Interviewer: What is the starting design, and how does it sit?

The target, a phosphoesterase from the FCB group: MLIGVISDTHGLLDQKVEERFAGVDLILHGGDVGGRDILERLSGSAPVCAVRGNVDAGDRECSSLPESLLITVGGAHIYMTHIFTPCRDGIVGDDAHGARVVVFGHSHQQYLEDYDDVLYFNPASAGRKRFANPRSVGIMEVADGAVKARFLSLE

The starting minibinder, 67 residues long: QEELPLSPSLRIRQEGDSATITLDPEGISKEDLSFFLRFFFVVLRNEEASEEEARRFRRLRRRYRSR

Co-folded model of the target and the binder:
Amino acid sequence: MLIGVISDTHGLLDQKVEERFAGVDLILHGGDVGGRDILERLSGSAPVCAVRGNVDAGDRECSSLPESLLITVGGAHIYMTHIFTPCRDGIVGDDAHGARVVVFGHSHQQYLEDYDDVLYFNPASAGRKRFANPRSVGIMEVADGAVKARFLSLE
Amino acid sequence: QEELPLSPSLRIRQEGDSATITLDPEGISKEDLSFFLRFFFVVLRNEEASEEEARRFRRLRRRYRSR
Repeated sequence: MLIGVISDTHGLLDQKVEERFAGVDLILHGGDVGGRDILERLSGSAPVCAVRGNVDAGDRECSSLPESLLITVGGAHIYMTHIFTPCRDGIVGDDAHGARVVVFGHSHQQYLEDYDDVLYFNPASAGRKRFANPRSVGIMEVADGAVKARFLSLE
Repeated sequence: QEELPLSPSLRIRQEGDSATITLDPEGISKEDLSFFLRFFFVVLRNEEASEEEARRFRRLRRRYRSR
């Protein structure tokens, strides 16, 4: 199955996102959505699971989003939360809750590392460009519990 | 704490600010799955379901029960 991964839209949904997510089966939004219209427009491409980010606390509808999700799909456990510190190389990080994949956001920086059988994935920001940070989304392929992920540029 | 055991293809359980979703996308249409996710996390949590939304939710629950 094919999963679109997007984060930090901050109230902007780039027109390229629809093309990037053509044919995906599910969309994961890592938080800082910036309004329910973002979720509704994404749902035109595929069903959407989202978590609350920093800017969503003041939004009437997005404040009801969960702080974290544990999603079981395609034989894989996916933990999603907005702010996450990966646990790697003996550095104490946040609990991955037994997940094969951790999807997160917040930093607006691309992050993709597989460490100790946990894939840590931040798709960066799909919102307005902030200085040198590239704008991107992600794609995850999930088959029989195996997961592969990559970035798709919005530049 | 809320749990939404819609069918073998979709289970949603909420505990405080966290939730667990178990999903088989082959067992539920994309349109119906989108409605359930939005209804559970946005509409129901804000206690703002319209009468039409509530009827649709009940109809879909019956459709997917025991699938």

Designer: The binder's third strand pairs with the target's strand from Ser68 to Thr72, while its first helix lies over target Pro47, Cys49 and Pro66. All structures and outcomes here are computed predictions, so real binding may differ.

Interviewer: Take D17Q, L37N and F41L. Binder Asp17 forms a salt bridge with target Arg52, Leu37 rests on Pro47 and Cys49, and Phe41 on Pro66 and Leu69.

Designer: Predicted binding is greatly reduced, with no reliable pose. Losing a charge and weakening two hydrophobic contacts may all contribute.

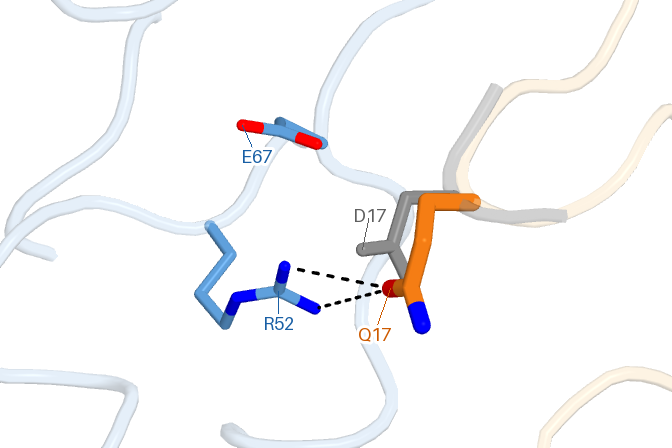
D17Q near target Arg52 and Glu67, with the old side chain gray, the new one orange and target residues blue. Only one of the repeated predictions is pictured each time, with dashes for its possible hydrogen bonds; the discussion ignores those that don't recur across predictions.

Interviewer: And I21Q with V42L? Binder Ile21 contacts target Leu69 and Ile71; Val42 grazes Glu61, Ser64 and Leu65.

Designer: They are predicted to destabilize the complex severely. The strand pairing slips, putting Gln21 against target Pro66, while Leu42 meets Arg36 and Leu39. Polar glutamine probably suits the hydrophobic strand site poorly.

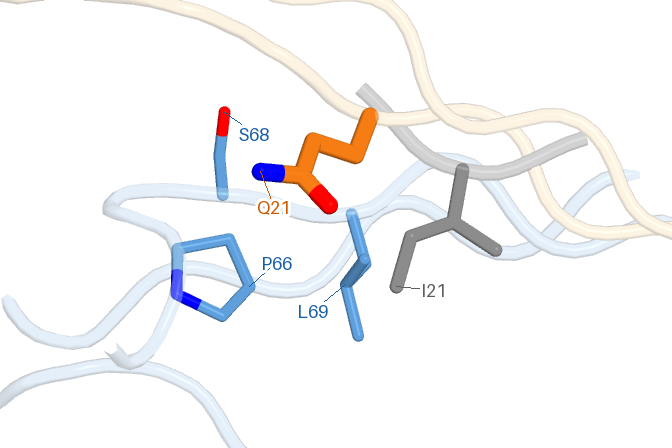
I21Q near target Pro66, Ser68 and Leu69, with the old binder laid onto the new pose.

Interviewer: What about A19F and L23Y? Binder Ala19 pairs with the backbone of target Ser68 and Leu70; Leu23 pairs with Thr72 and touches Leu26 and Val73.

Designer: The predicted effect is strongly negative. Phe19 reaches target Pro66 and Leu69, and Tyr23 touches Met1 and Val73 but loses the Thr72 pairing. Two rings may crowd the strand.

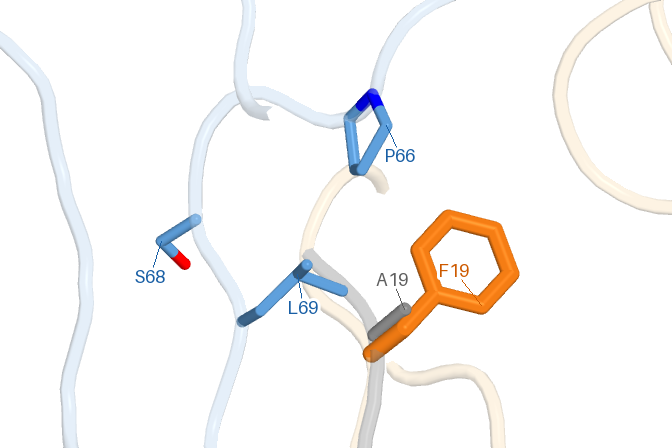
A19F beside target Pro66, Ser68 and Leu69.

Interviewer: Now T22L, S34W and V42N. Binder Thr22 brushes target Thr72, Ser34 skims Ser43, Ala46 and Pro47, and Val42 lies near Leu65.

Designer: Predicted binding falls sharply, and no dependable pose emerges. Tryptophan may not fit beneath the helix, though the causes cannot be separated.

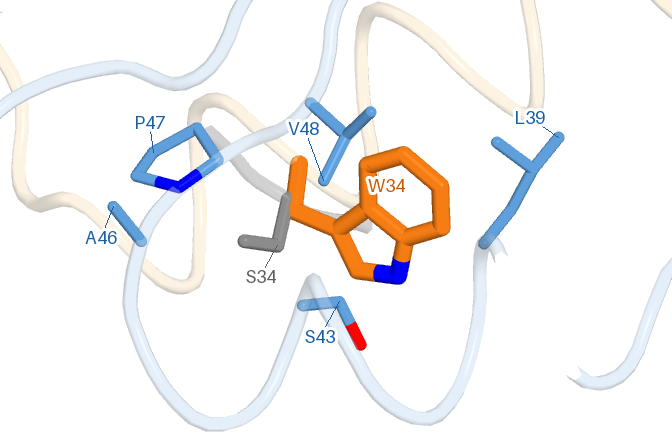
S34W near target Ser43, Ala46 and Pro47.

Interviewer: How about S18R and R38M? Binder Ser18 hydrogen-bonds to target Ser68, and Arg38 has no lasting contact.

Designer: The pair is predicted to boost binding, giving a new current lead. Arg18 forms a salt bridge with target Asp95, and Met38 settles on Arg36 and Leu39. Both plausibly help, one pairing charges, the other removing a positive charge near target Arg36.

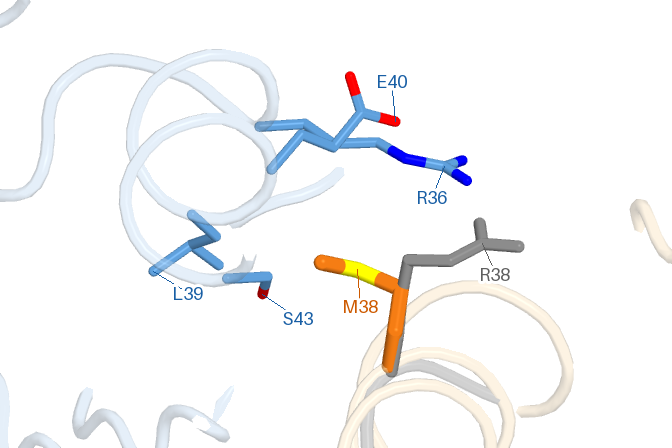
R38M beside target Arg36, Leu39 and Glu40.

Interviewer: Then L33Y and N46K? Binder Leu33 touches target Pro47, and Asn46 hydrogen-bonds to Ser64 and the Glu61 backbone.

Designer: Predicted binding is reduced. Tyr33 keeps its contact, but Lys46 trades both bonds for one to target Ser63, and binder Glu48 loses its bridge to target Arg60. Asparagine's short amide may fit this loop better.

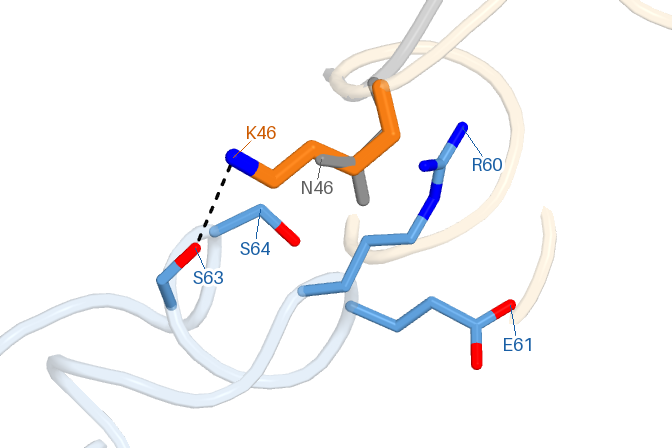
N46K among target Glu61, Ser63 and Ser64.

Interviewer: Consider A19S and E53R. Binder Ala19 now rests on target Pro66, and Glu53 barely reaches Arg36.

Designer: These are predicted to diminish binding. Ser19 keeps alanine's contacts, but Arg53 probably repels target Arg36, and binder Arg18 loses its salt bridge.

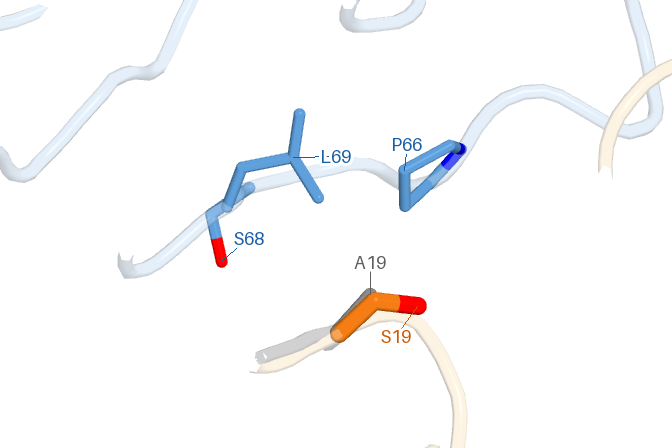
A19S beside target Pro66, Ser68 and Leu69.

Interviewer: What of K30L, M38L and V42Y? Binder Lys30 bonds to target Asp25 and the Val24 backbone, Met38 contacts Arg36 and Leu39, and Val42 contacts Arg36.

Designer: Predicted binding drops steeply. Leu30 cannot make lysine's polar bonds, and Leu38 hardly reaches the target. Tyr42 spreads from target Arg36 to Leu65, but its added contacts evidently do not compensate.

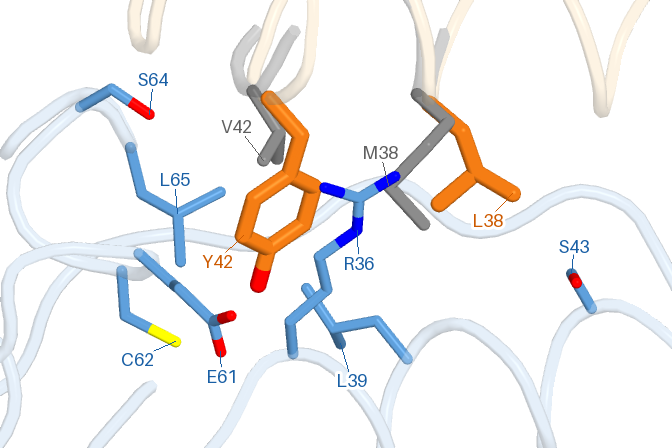
V42Y and M38L near target Arg36, Leu39, Glu61 and Leu65.

Interviewer: And S34A, F39Y and L44E? Binder Ser34 sits on target Pro47, while Phe39 and Leu44 have no steady partner.

Designer: Predicted binding is improved, and this becomes the current lead. Ala34 stays on target Pro47, the other two remain uninvolved, and binder Glu48 gains a salt bridge with target Arg36. Alanine may steady the helix, but the contacts explain little.

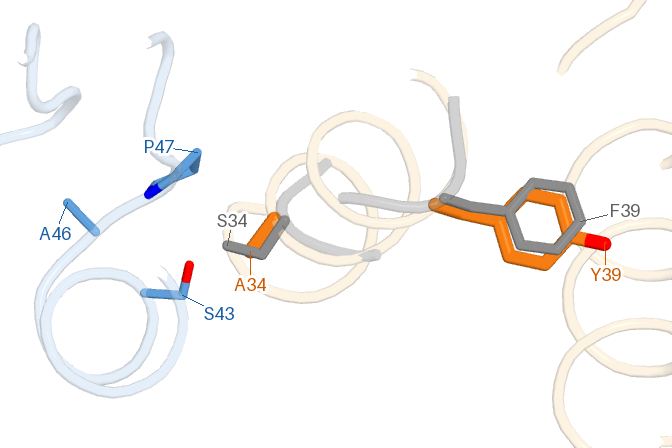
S34A and F39Y, with target Ser43, Ala46 and Pro47.

Interviewer: Take A19S, I21L and N46A. Binder Ala19 touches target Pro66, Ile21 touches Cys49 and Leu69, and Asn46 bonds to Glu61 and Ser64.

Designer: The predicted effect is negative. Ser19 keeps its contacts, Leu21 shifts to target Ile71, and Ala46 loses both hydrogen bonds. Looser packing and lost bonds could each matter.

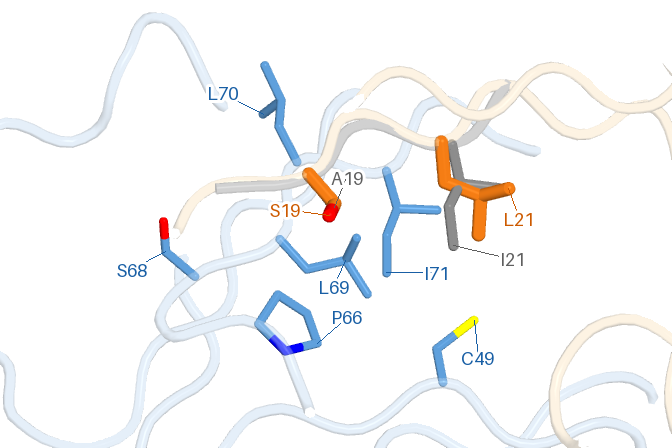
I21L and A19S near target Cys49, Pro66, Leu69 and Ile71.

Interviewer: What about I21L with M38L? Binder Ile21 lies against target Cys49 and Leu69, and Met38 against Leu39.

Designer: This variant is predicted to destabilize the complex. Leu21 again moves to target Ile71, and Leu38 to Glu40. Shape seems to matter as well as hydrophobicity, and isoleucine's branching generally favors strands.

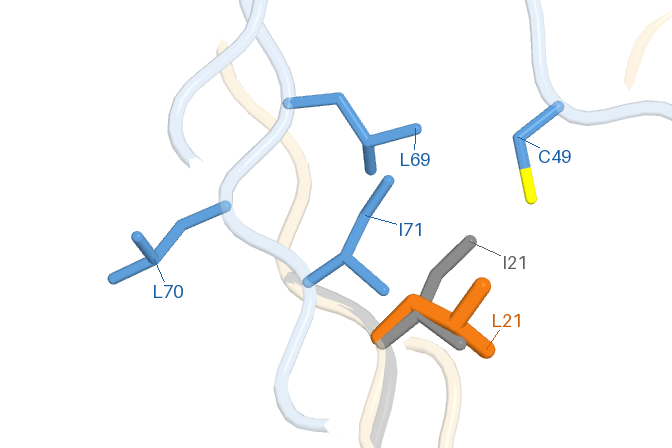
I21L among target Cys49, Leu69 and Ile71.

Interviewer: Now L23V, A34G and M38F. Binder Leu23 contacts target Leu26 and Val73, Ala34 contacts Pro47, and Met38 contacts Leu39.

Designer: Predicted binding is reduced. Val23 keeps only its backbone pairing, Gly34 scarcely touches target Pro47, and Phe38 covers Arg36, Leu39 and Glu40. Glycine may loosen the helix, and the ring may fit less well than flexible methionine.

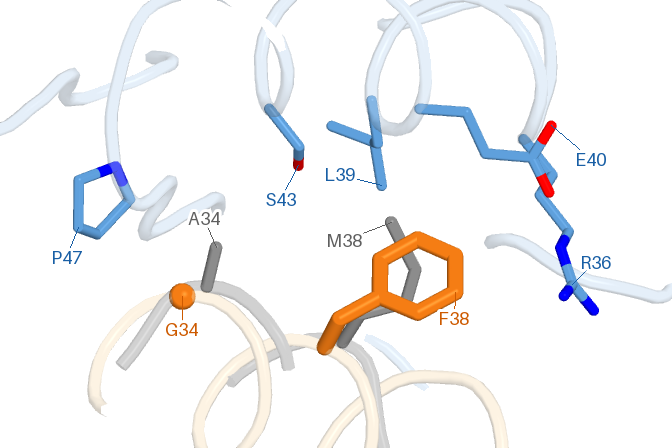
M38F and A34G near target Arg36, Leu39, Glu40 and Pro47.

Interviewer: And L23V with R45P? Binder Leu23 has those same partners, and Arg45 leans on target Ser64.

Designer: Together they are predicted to stabilize the complex, and the variant becomes the current lead. Val23 retains the pairing with target Thr72, and Pro45 stays on Ser64. Binder Leu37 gains target Val48, and binder Phe41 regains target Leu69. Proline may stiffen the loop; valine, present in both a loss and a gain, cannot be credited alone.

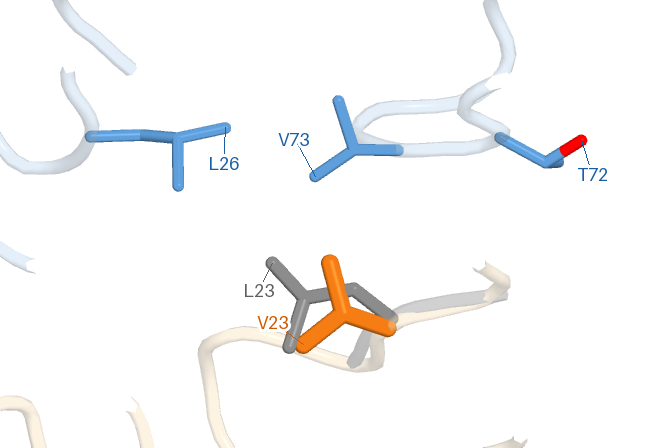
L23V beside target Leu26, Thr72 and Val73.

Interviewer: What about restoring two starting residues with A34S and M38R? Binder Ala34 touches target Pro47, and Met38 touches Leu39.

Designer: That is predicted to diminish binding. Ser34 keeps its contact, and Arg38 bridges to target Glu40 but sits close to Arg36. Repulsion there may outweigh the bridge.

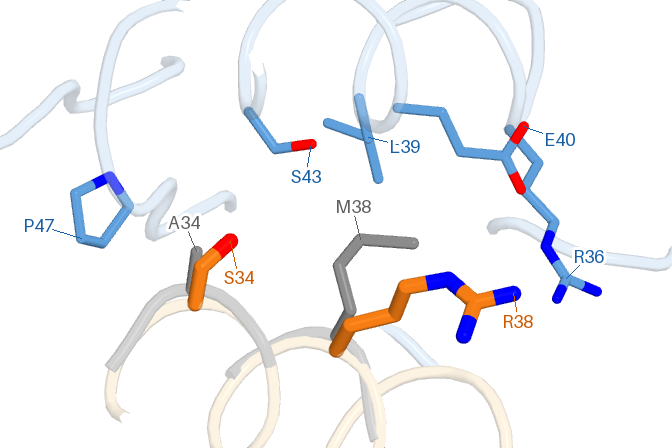
M38R and A34S near target Arg36, Glu40 and Pro47.

Interviewer: Consider A19F, A34S and L37D. Binder Ala19 rests on target Pro66, Ala34 on Pro47, and Leu37 on Pro47, Val48 and Cys49.

Designer: Predicted binding is greatly reduced, leaving no trustworthy pose. Burying aspartate against a hydrophobic patch is probably costly, and Phe19 may crowd the strand.

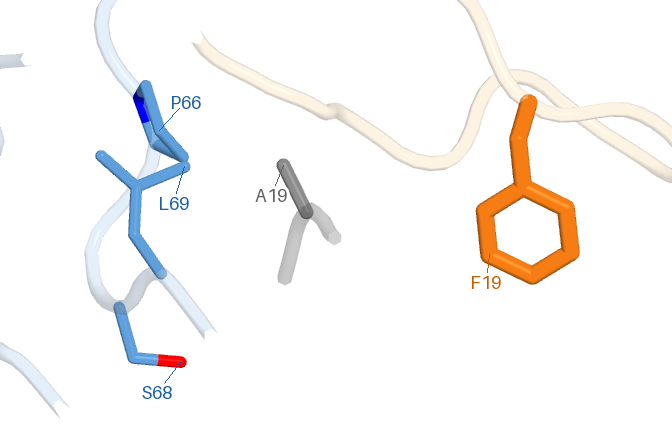
A19F near target Pro66, Ser68 and Leu69, with the variant laid onto the earlier design's pose.

Interviewer: How about D17N, I21W and N46T? Binder Asp17 bridges to target Arg52, Ile21 contacts Cys49 and Leu69, and Asn46 bonds to Glu61 and Ser64.

Designer: The predicted effect is heavily negative. Asn17 loses the salt bridge and Thr46 both hydrogen bonds. Trp21 keeps its packing but loses the backbone pairing with target Thr72, perhaps because its bulk parts the strands.

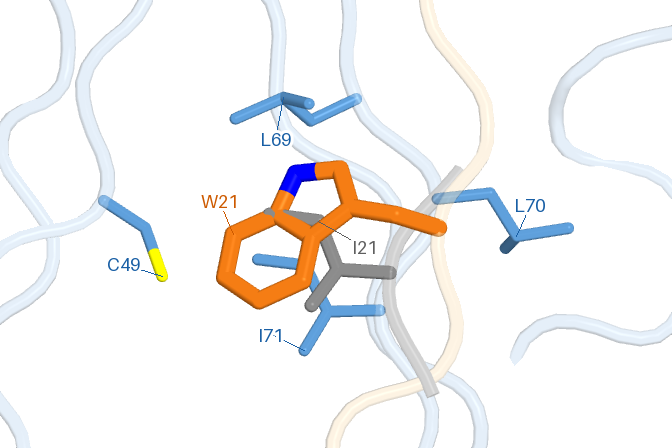
I21W among target Cys49, Leu69 and Leu70.

Interviewer: And P25E with V42K? Binder Pro25 lies on target Met1 and Val73, and Val42 on Arg36.

Designer: They are predicted to destabilize the complex markedly. Glu25 retains only target Met1, and Lys42 leaves Arg36, bonding through the backbone to Ser64. Both sites may prefer compact nonpolar residues.

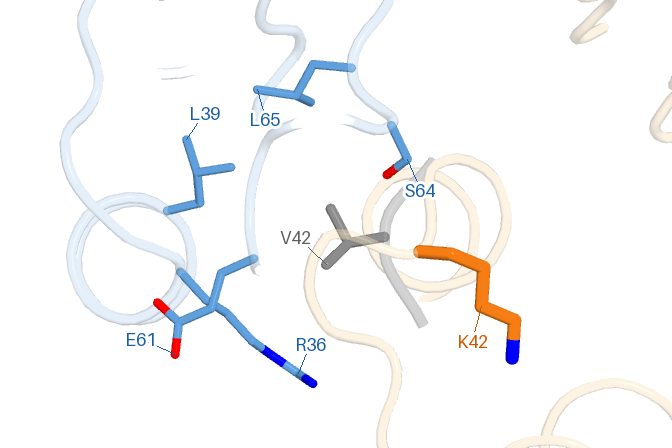
V42K near target Arg36, Glu61 and Ser64.

Interviewer: What of T20S, K30R and E48T? Binder Thr20 grazes target Leu70, Lys30 bonds to Val24 and Asp25, and Glu48 bridges to Arg36.

Designer: Predicted binding is essentially unchanged, so the current lead stays. Ser20 remains peripheral, Arg30 bonds to the backbone of target Val24 and Ser45, and Thr48 hydrogen-bonds to Arg36. The new bonds may offset the lost salt bridges.

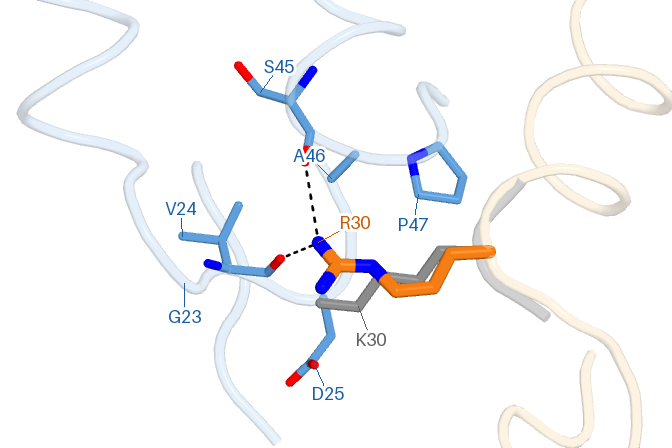
K30R near target Val24, Asp25, Ser45 and Pro47.

Interviewer: Which design comes out best overall?

Designer: The one carrying S18R, L23V, S34A, R38M, F39Y, L44E and R45P, with a confidently modelled interface and predicted binding greatly improved over the start.

Its sequence: QEELPLSPSLRIRQEGDRATITVDPEGISKEDLAFFLMYFFVVEPNEEASEEEARRFRRLRRRYRSR

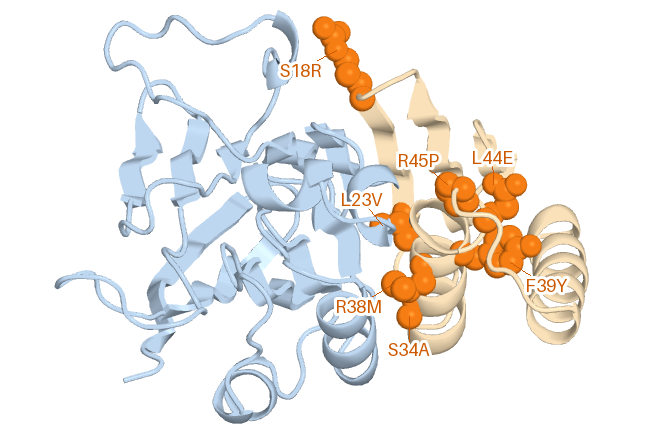
The final complex, with the target pale blue, the binder pale orange and side chains that differ from the start as orange spheres.

Interviewer: So what does this target want from a binder?

Designer: Substitutions always come in groups here, so each preference is an inference. The predictions favor a strand paired with target Glu67 to Thr72, with small binder Ala19 at target Pro66, branched Ile21 at Cys49 and Leu69, and Pro25 at Met1 and Val73. At the strand's start, binder Asp17 and Arg18 meet opposite charges on target Arg52 and Asp95.

On the helix, they favor binder Ala34 and Leu37 over target Pro47, flexible Met38 on Leu39, Phe41 on Pro66 and Leu69, and compact Val42 by Arg36. Around these, binder position 30 takes lysine or arginine to bond with the target backbone, while Pro45 and the amide of Asn46 suit target Ser64.

They disfavor bulky rings facing the target along the strand or at binder positions 34 and 42, polar residues at 21 and 37, and positive charge near target Arg36.